Client: This site mixes exposed valines with acidic and basic side chains, so a binder has to cover greasy patches without stranding charges. The target is ribonuclease P protein component 1 from the DPANN group, and the binder is an antibody Fv.

Target sequence: MKHKLSDVLKHEFVGREIEIISCTNPSLVGKKGVVVDETKNTFTIDEKGTFKKVLKSHIIFRTKFQGKVLEIDGKELVFRPEDRIKRR

Starting Fv: VH: EVQLVESGGGLVQPGGSLRLSCAASGFTFRTYWMSWVRQAPGKGPEWVANILPLSRKKHYVDSVKGRFTISRDNAKNSLYLQMNSLRAEDTAVYYCARIDMDLFVFEYWGQGTLVTVSS VL: DIQMTQSPSSLSASVGDRVTVTCRASEFIYNNLNWYQQKPGKAPKVLIYAADNLLSGVPSRFSGSGSGTDFTLTISSLQPEDFATYYCQQFSPRSTTFGQGTKLEIK

Structure prediction before any mutation:
Amino acid sequence: MKHKLSDVLKHEFVGREIEIISCTNPSLVGKKGVVVDETKNTFTIDEKGTFKKVLKSHIIFRTKFQGKVLEIDGKELVFRPEDRIKRR
Amino acid sequence: EVQLVESGGGLVQPGGSLRLSCAASGFTFRTYWMSWVRQAPGKGPEWVANILPLSRKKHYVDSVKGRFTISRDNAKNSLYLQMNSLRAEDTAVYYCARIDMDLFVFEYWGQGTLVTVSS
Amino acid sequence: DIQMTQSPSSLSASVGDRVTVTCRASEFIYNNLNWYQQKPGKAPKVLIYAADNLLSGVPSRFSGSGSGTDFTLTISSLQPEDFATYYCQQFSPRSTTFGQGTKLEIK
């Protein structure tokens, strides 16, 4: 039985490469980096040695999970109304 | 070209201490979770500890909590395991391993360093 | 912690044989199950991730199946280089456990 998307959203994201595919700041679209730190509201990504802090709520990003490409709305990774629906 | 080279193993008496080192090369060390995994003679591997990229969090198997400390120096591309209050059951080959966070595997392992705890 | 129980603990087989090794988790782990091969004097080498996905370079005679708590590694036609010890592993970044191993010996 494979993971449900809701279970993936509860996983650790530090150590994953992400690609920002949508952002409220257009200059970040297309940026790729490895998440090196995570807070409630932010990721810090290492883009070729440059650290960039991004708000989760401002991005949609692409990442791999067990070899499969997923697109994730960063809002689903903060404590928001959607988090109440997924509350356990 | 990914290389992990462990060192610092040896013979030590129960209650003693030992510090293991792992030199990493061929990849961007600072962005990876790193682990120590040990294997007692004739037994399967046992995960010991891991450490996140910016040294923010560390996790340990229960049997070593309070006795072992994992650490890293990202400027030196080095991983460490400080082992205190050693016991006979800590006797094992200790491997440095890199975690693949996409695939959730230990993708690269060093050749290991032997720790023998014997009175 | 999640306990991983492999069976059999050892197995004798001939070149060309089809063999299966099983692994059972003490709790539901979805597909978070890896298989490793280890030869004497060497570190383990990962063969299969996420229950049924082969790593690049792993021969197609290896396959994995299962989900939840019960998993199987299959070698469809044994080769001389396949005689080794095989370990399953449940993987969680914050805690991971291996099975005890299955030693595959030449008959």

Consultant: The structures and binding changes we discuss are computational predictions, with no measurement behind them. H: and L: mark the antibody's heavy and light chains, each numbered sequentially, and residues without a prefix belong to the target. Each variant is compared with the baseline, the best design up to that point.

Client: What does L:N31L do in CDR-L1?

Consultant: The modelled interface is essentially unchanged. L:Asn31 only grazes the target's N-terminus and Gln66. Leucine packs against Lys2, but neighbouring L:Asn32 loses its hydrogen bond to His3, so gain and loss may cancel. The baseline stays.

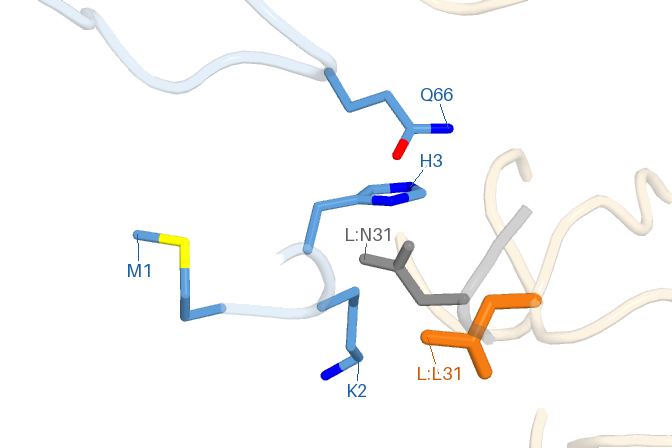
L:N31L beside Met1, Lys2, His3 and Gln66, with the old side chain gray, the new one orange and target residues blue. Only one of the repeated predictions is pictured each time, with dashes for its possible hydrogen bonds; the text goes by what most predictions agree on, which may be fewer bonds.

Client: And H:D102Q in CDR-H3?

Consultant: Again the modelled interface holds level, and the baseline stands. H:Asp102 packs on Lys64 and hydrogen-bonds to the backbone of Gln66 and Gly67. Glutamine keeps only the backbone-to-backbone bond with Gln66, and H:Phe104 slips off Arg16. That suggests the main chain matters more here than the carboxylate.

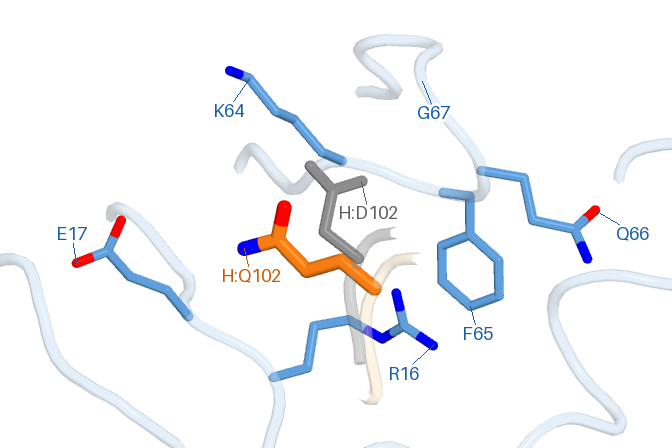
H:D102Q with Arg16, Lys64, Phe65, Gln66 and Gly67.

Client: How does H:W33R fare in CDR-H1?

Consultant: The modelled interface deteriorates, so it is dropped. H:Trp33 lies against Glu12 and hydrogen-bonds to the Val14 backbone. The arginine variant has no reliable pose from which to read contacts, though a flexible chain is plausibly a poor replacement for a rigid, flat ring.

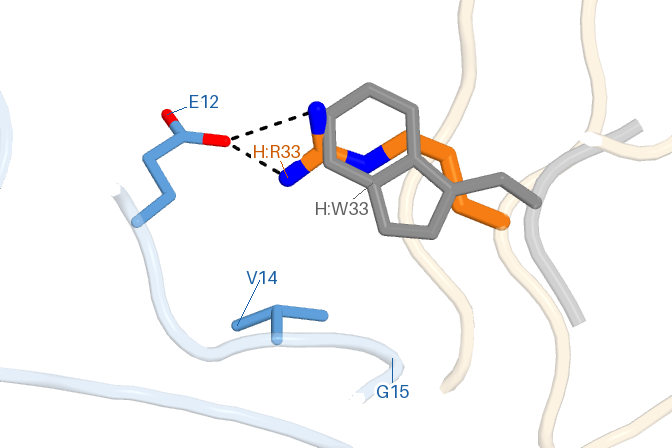
H:W33R with Glu12, Val14 and Gly15.

Client: What about H:P53S in CDR-H2?

Consultant: It makes the modelled interface deteriorate sharply and is rejected. H:Pro53 rests on Val14, offering a nonpolar ring while restricting the loop's backbone. Serine does neither, which may explain the result, but its placement is too uncertain to confirm that.

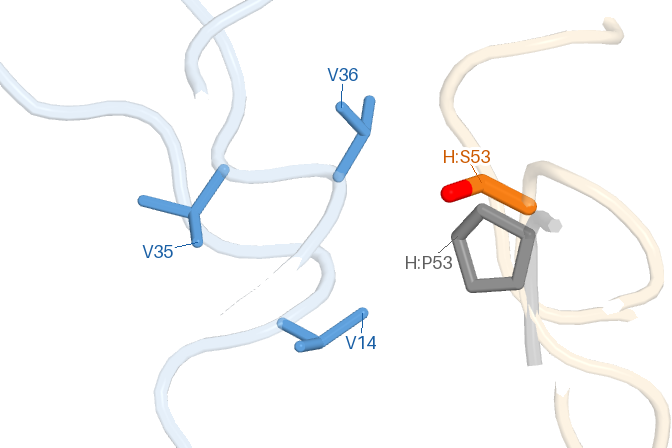
H:P53S with Val14, Val35 and Val36.

Client: What happens with H:T31Y in CDR-H1?

Consultant: A large deterioration of the modelled interface, and the starting design remains the baseline. H:Thr31 nestles against Val34, Val36 and Asp46 on the target's strands. Tyrosine may simply be too big for that spot, although no dependable pose emerges to show a clash.

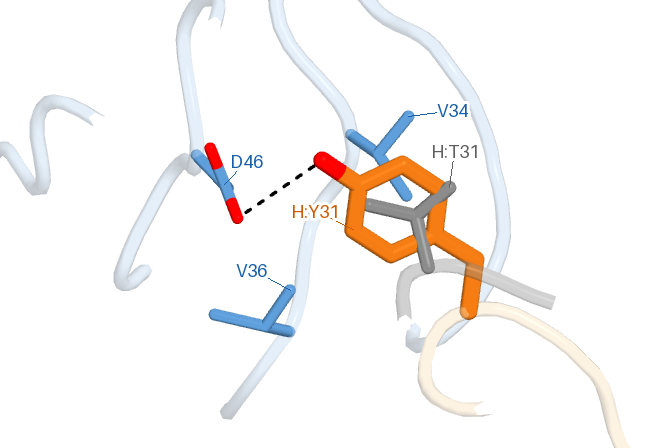
H:T31Y with Val34, Val36 and Asp46.

Client: And H:F104E in CDR-H3?

Consultant: The modelled interface improves greatly. H:Phe104 packs among His11, Arg16, Phe65 and Gln66, a largely polar setting. Glutamate still packs on His11, hydrogen-bonds to it and forms a salt bridge with Arg16. Elsewhere, L:Tyr30 gains contact with Arg88, while L:Asn32 loses its bond to His3. A carboxylate apparently satisfies polar groups that the ring merely covers. This variant becomes the baseline.

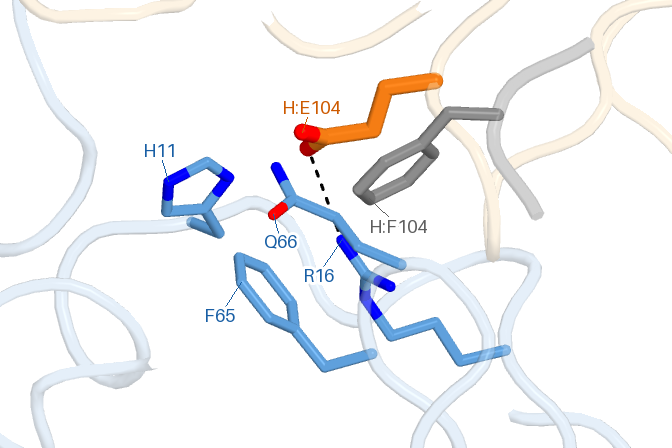
H:F104E with His11, Arg16, Phe65 and Gln66.

Client: What comes of L:N32R together with L:N53S?

Consultant: The pair leaves the modelled interface about where it is, and neither is kept. In CDR-L1, L:Asn32 just brushes His11, whereas arginine packs on it and hydrogen-bonds to it. However, H:Glu104 loses its own bond to His11, and L:Tyr30 leaves Arg88. It looks as though the histidine merely swaps partners. L:53, in CDR-L2, has no lasting target contact as asparagine or serine.

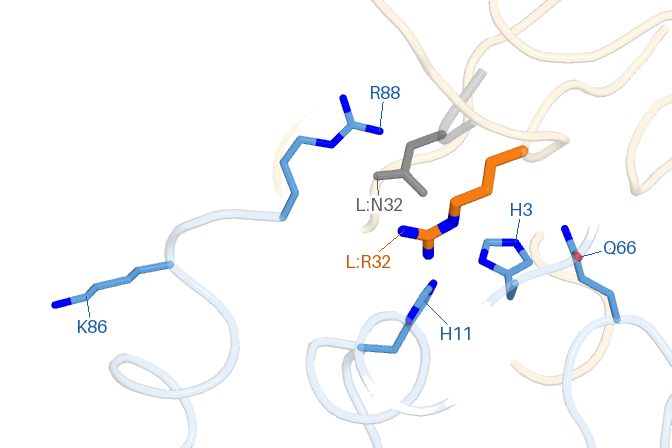
L:N32R with His3, His11, Gln66, Lys86 and Arg88.

Client: How does H:W33R behave on the baseline carrying H:Glu104?

Consultant: Here the modelled interface deteriorates severely, and tryptophan stays. Arginine keeps the packing on Glu12 and the bond to the Val14 backbone, and even adds a salt bridge with Glu12. But the packing that tryptophan provides on Val14 is gone, and H:Met101 comes off Glu12. New contacts from L:Asn32 to Gln66 and L:Arg94 to Glu82 do not compensate. The ring's broad surface seems worth more than an added charge pair.

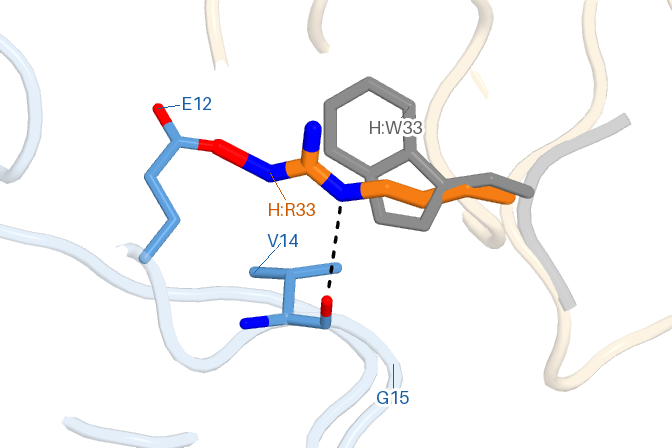
H:W33R with Glu12, Val14 and Gly15.

Client: What does H:E104K do?

Consultant: The modelled interface deteriorates steeply, so glutamate is retained. Lysine hardly reaches His11, losing both that hydrogen bond and the Arg16 salt bridge. H:Asp102 pairs with Arg16 instead, while giving up Lys64 and its backbone bond to Gln66, and H:Met101 leaves Gly15. A positive charge near Arg16 probably unsettles much of CDR-H3.

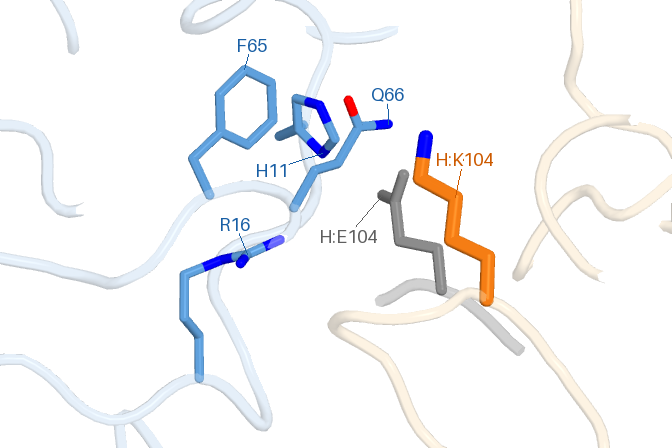
H:E104K with His11, Arg16, Phe65 and Gln66.

Client: And H:D102W combined with H:L103G?

Consultant: Together they cause a major deterioration of the modelled interface and are discarded. Tryptophan keeps the backbone-to-backbone bond with Gln66 but loses aspartate's other contacts. Glycine removes the packing of H:Leu103 on Gln66 and may loosen the loop. Since glutamine at H:102 sheds similar contacts without harm, tryptophan's bulk or the glycine is the likelier cause, but they cannot be separated.

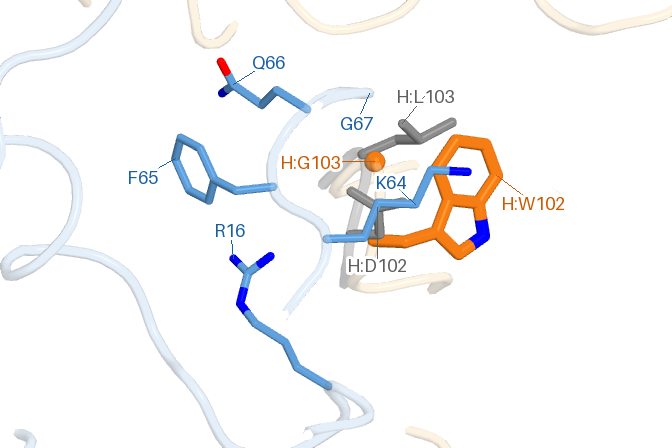
H:D102W and H:L103G with Arg16, Lys64, Phe65, Gln66 and Gly67.

Client: What is the effect of H:R30S in CDR-H1?

Consultant: The modelled interface deteriorates markedly, leaving the baseline in place. H:Arg30 forms a salt bridge with Asp46, while short, neutral serine only skims Asp46 and Val36. L:Tyr30 also loses Arg88. The charge pair appears to be an important anchor for this side of the site.

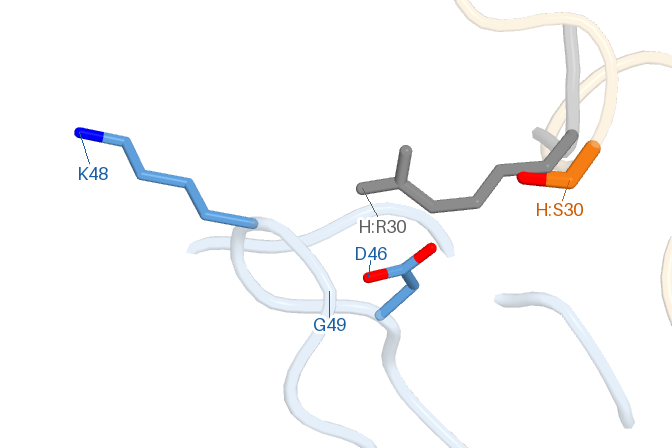
H:R30S with Asp46, Lys48 and Gly49.

Client: What about L:N31I?

Consultant: With isoleucine the modelled interface improves, and this becomes the baseline. Asparagine makes only glancing contact with Met1 and Gln66, whereas isoleucine packs on Lys2. Next door, L:Tyr30 trades Arg88 for packing on Lys4 and Asp7 and a hydrogen bond to the Lys2 backbone. Leucine also reaches Lys2 without benefit, so the gain may come from the branched side chain helping to position L:Tyr30. The leucine variant has a different baseline, though, which blurs the comparison.

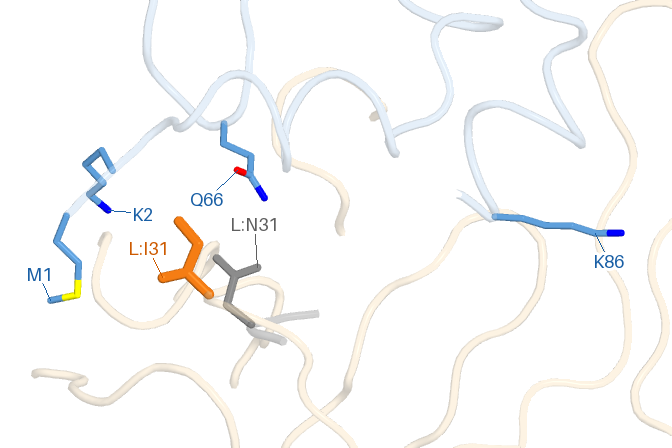
L:N31I with Met1, Lys2, Gln66 and Lys86.

Client: How does H:E104Q compare?

Consultant: The modelled interface deteriorates, and glutamate stays. In this baseline H:Glu104 hydrogen-bonds to His11 and Gln66, packs against them and Arg16, and makes the Arg16 salt bridge. Glutamine, similar in shape but neutral, retains only the bond to His11. The salt bridge from L:Asp52 to Lys2 also goes. Taken with phenylalanine and lysine, this points to negative charge as the feature that counts.

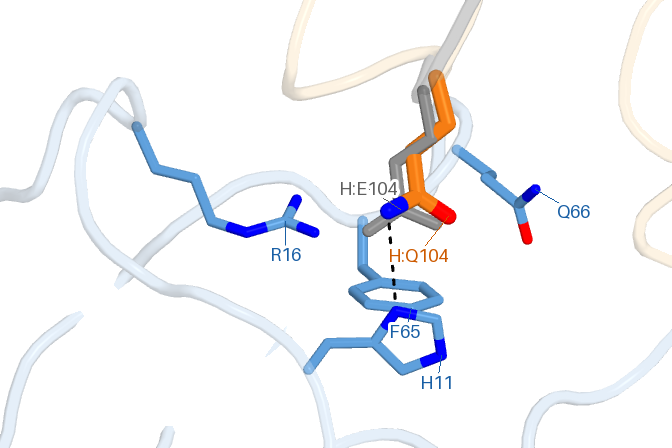
H:E104Q with His11, Arg16, Phe65 and Gln66.

Client: And L:I31D?

Consultant: Aspartate makes the modelled interface deteriorate, so isoleucine remains. The new side chain packs on His3 and hydrogen-bonds to it, in place of packing on Lys2. Meanwhile L:Tyr30 loses Lys4 and its bond to the Lys2 backbone, and H:Glu104 loses its bond to Gln66. An acid gains no salt bridge here despite the nearby lysines, and the result fits the idea that isoleucine supports its neighbour.

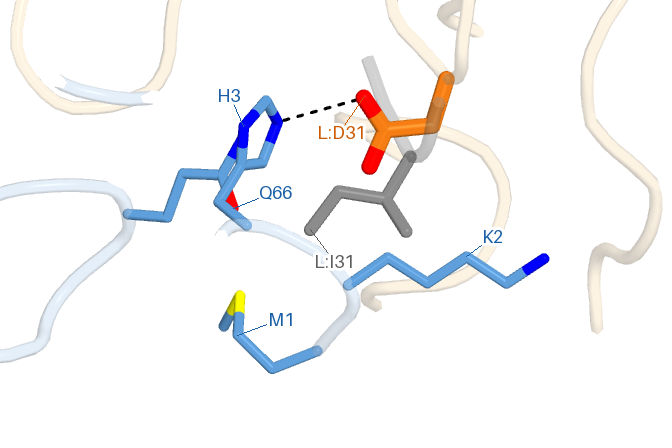
L:I31D with Met1, Lys2, His3 and Gln66.

Client: What happens with H:L52T plus L:L55Q?

Consultant: The modelled interface improves, and both are carried forward. In CDR-H2, H:Leu52 packs on Val14, while threonine makes no persistent target contact. Neither does L:55 in CDR-L2, before or after. Elsewhere, H:Arg56 gains packing on Asp37 and L:Ile31 on Met1, while L:Asp52 loses its salt bridge with Lys2. The smaller threonine might let CDR-H2 settle differently, but the contacts do not clearly explain the gain, and neither substitution can be credited alone.

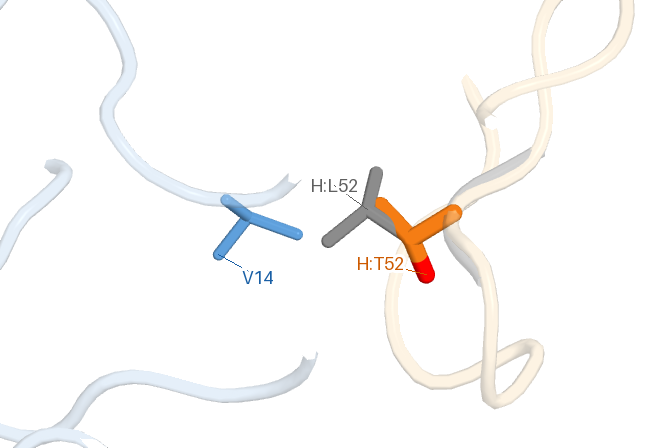
H:L52T with Val14.

Client: Which design comes out best overall?

Consultant: The one carrying H:F104E, L:N31I, H:L52T and L:L55Q. Its modelled interface is greatly improved over the start, and its pose is predicted with confidence.

Final Fv: VH: EVQLVESGGGLVQPGGSLRLSCAASGFTFRTYWMSWVRQAPGKGPEWVANITPLSRKKHYVDSVKGRFTISRDNAKNSLYLQMNSLRAEDTAVYYCARIDMDLEVFEYWGQGTLVTVSS VL: DIQMTQSPSSLSASVGDRVTVTCRASEFIYINLNWYQQKPGKAPKVLIYAADNLQSGVPSRFSGSGSGTDFTLTISSLQPEDFATYYCQQFSPRSTTFGQGTKLEIK

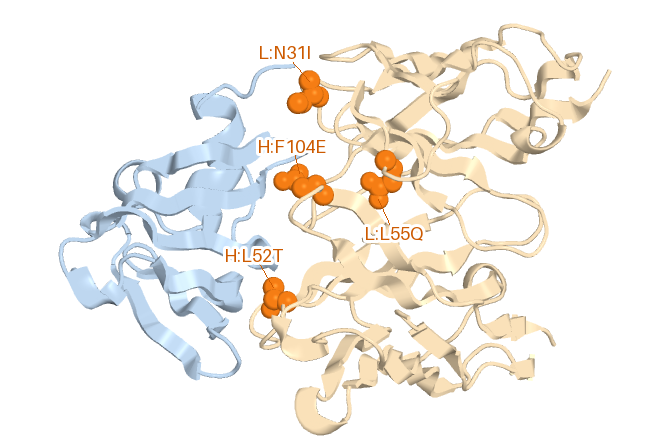
The final complex, with the target pale blue, the binder pale orange and side chains that differ from the start as orange spheres.

Client: So what does this target want from a binder?

Consultant: The predictions favor charges placed against specific partners: glutamate at H:104 for Arg16 and His11, and arginine at H:30 for Asp46. The final model also pairs H:Arg56 with Asp37 and H:Lys57 with Glu82, though no variant tests those positions.

Over the valine patch they favor close-fitting shapes: tryptophan at H:33 and proline at H:53 on Val14, and compact threonine at H:31 beside Val34. Isoleucine at L:31 suits the N-terminus, alongside L:Tyr30. H:102 tolerates aspartate or glutamine, both of which keep the backbone bond to Gln66.

They argue against a neutral or positive residue at H:104, serine at H:30 or H:53, tyrosine at H:31, arginine at H:33, aspartate at L:31, and tryptophan at H:102 combined with glycine at H:103. A new hydrogen bond or salt bridge is not expected to strengthen binding when it displaces good packing or takes a neighbour's partner.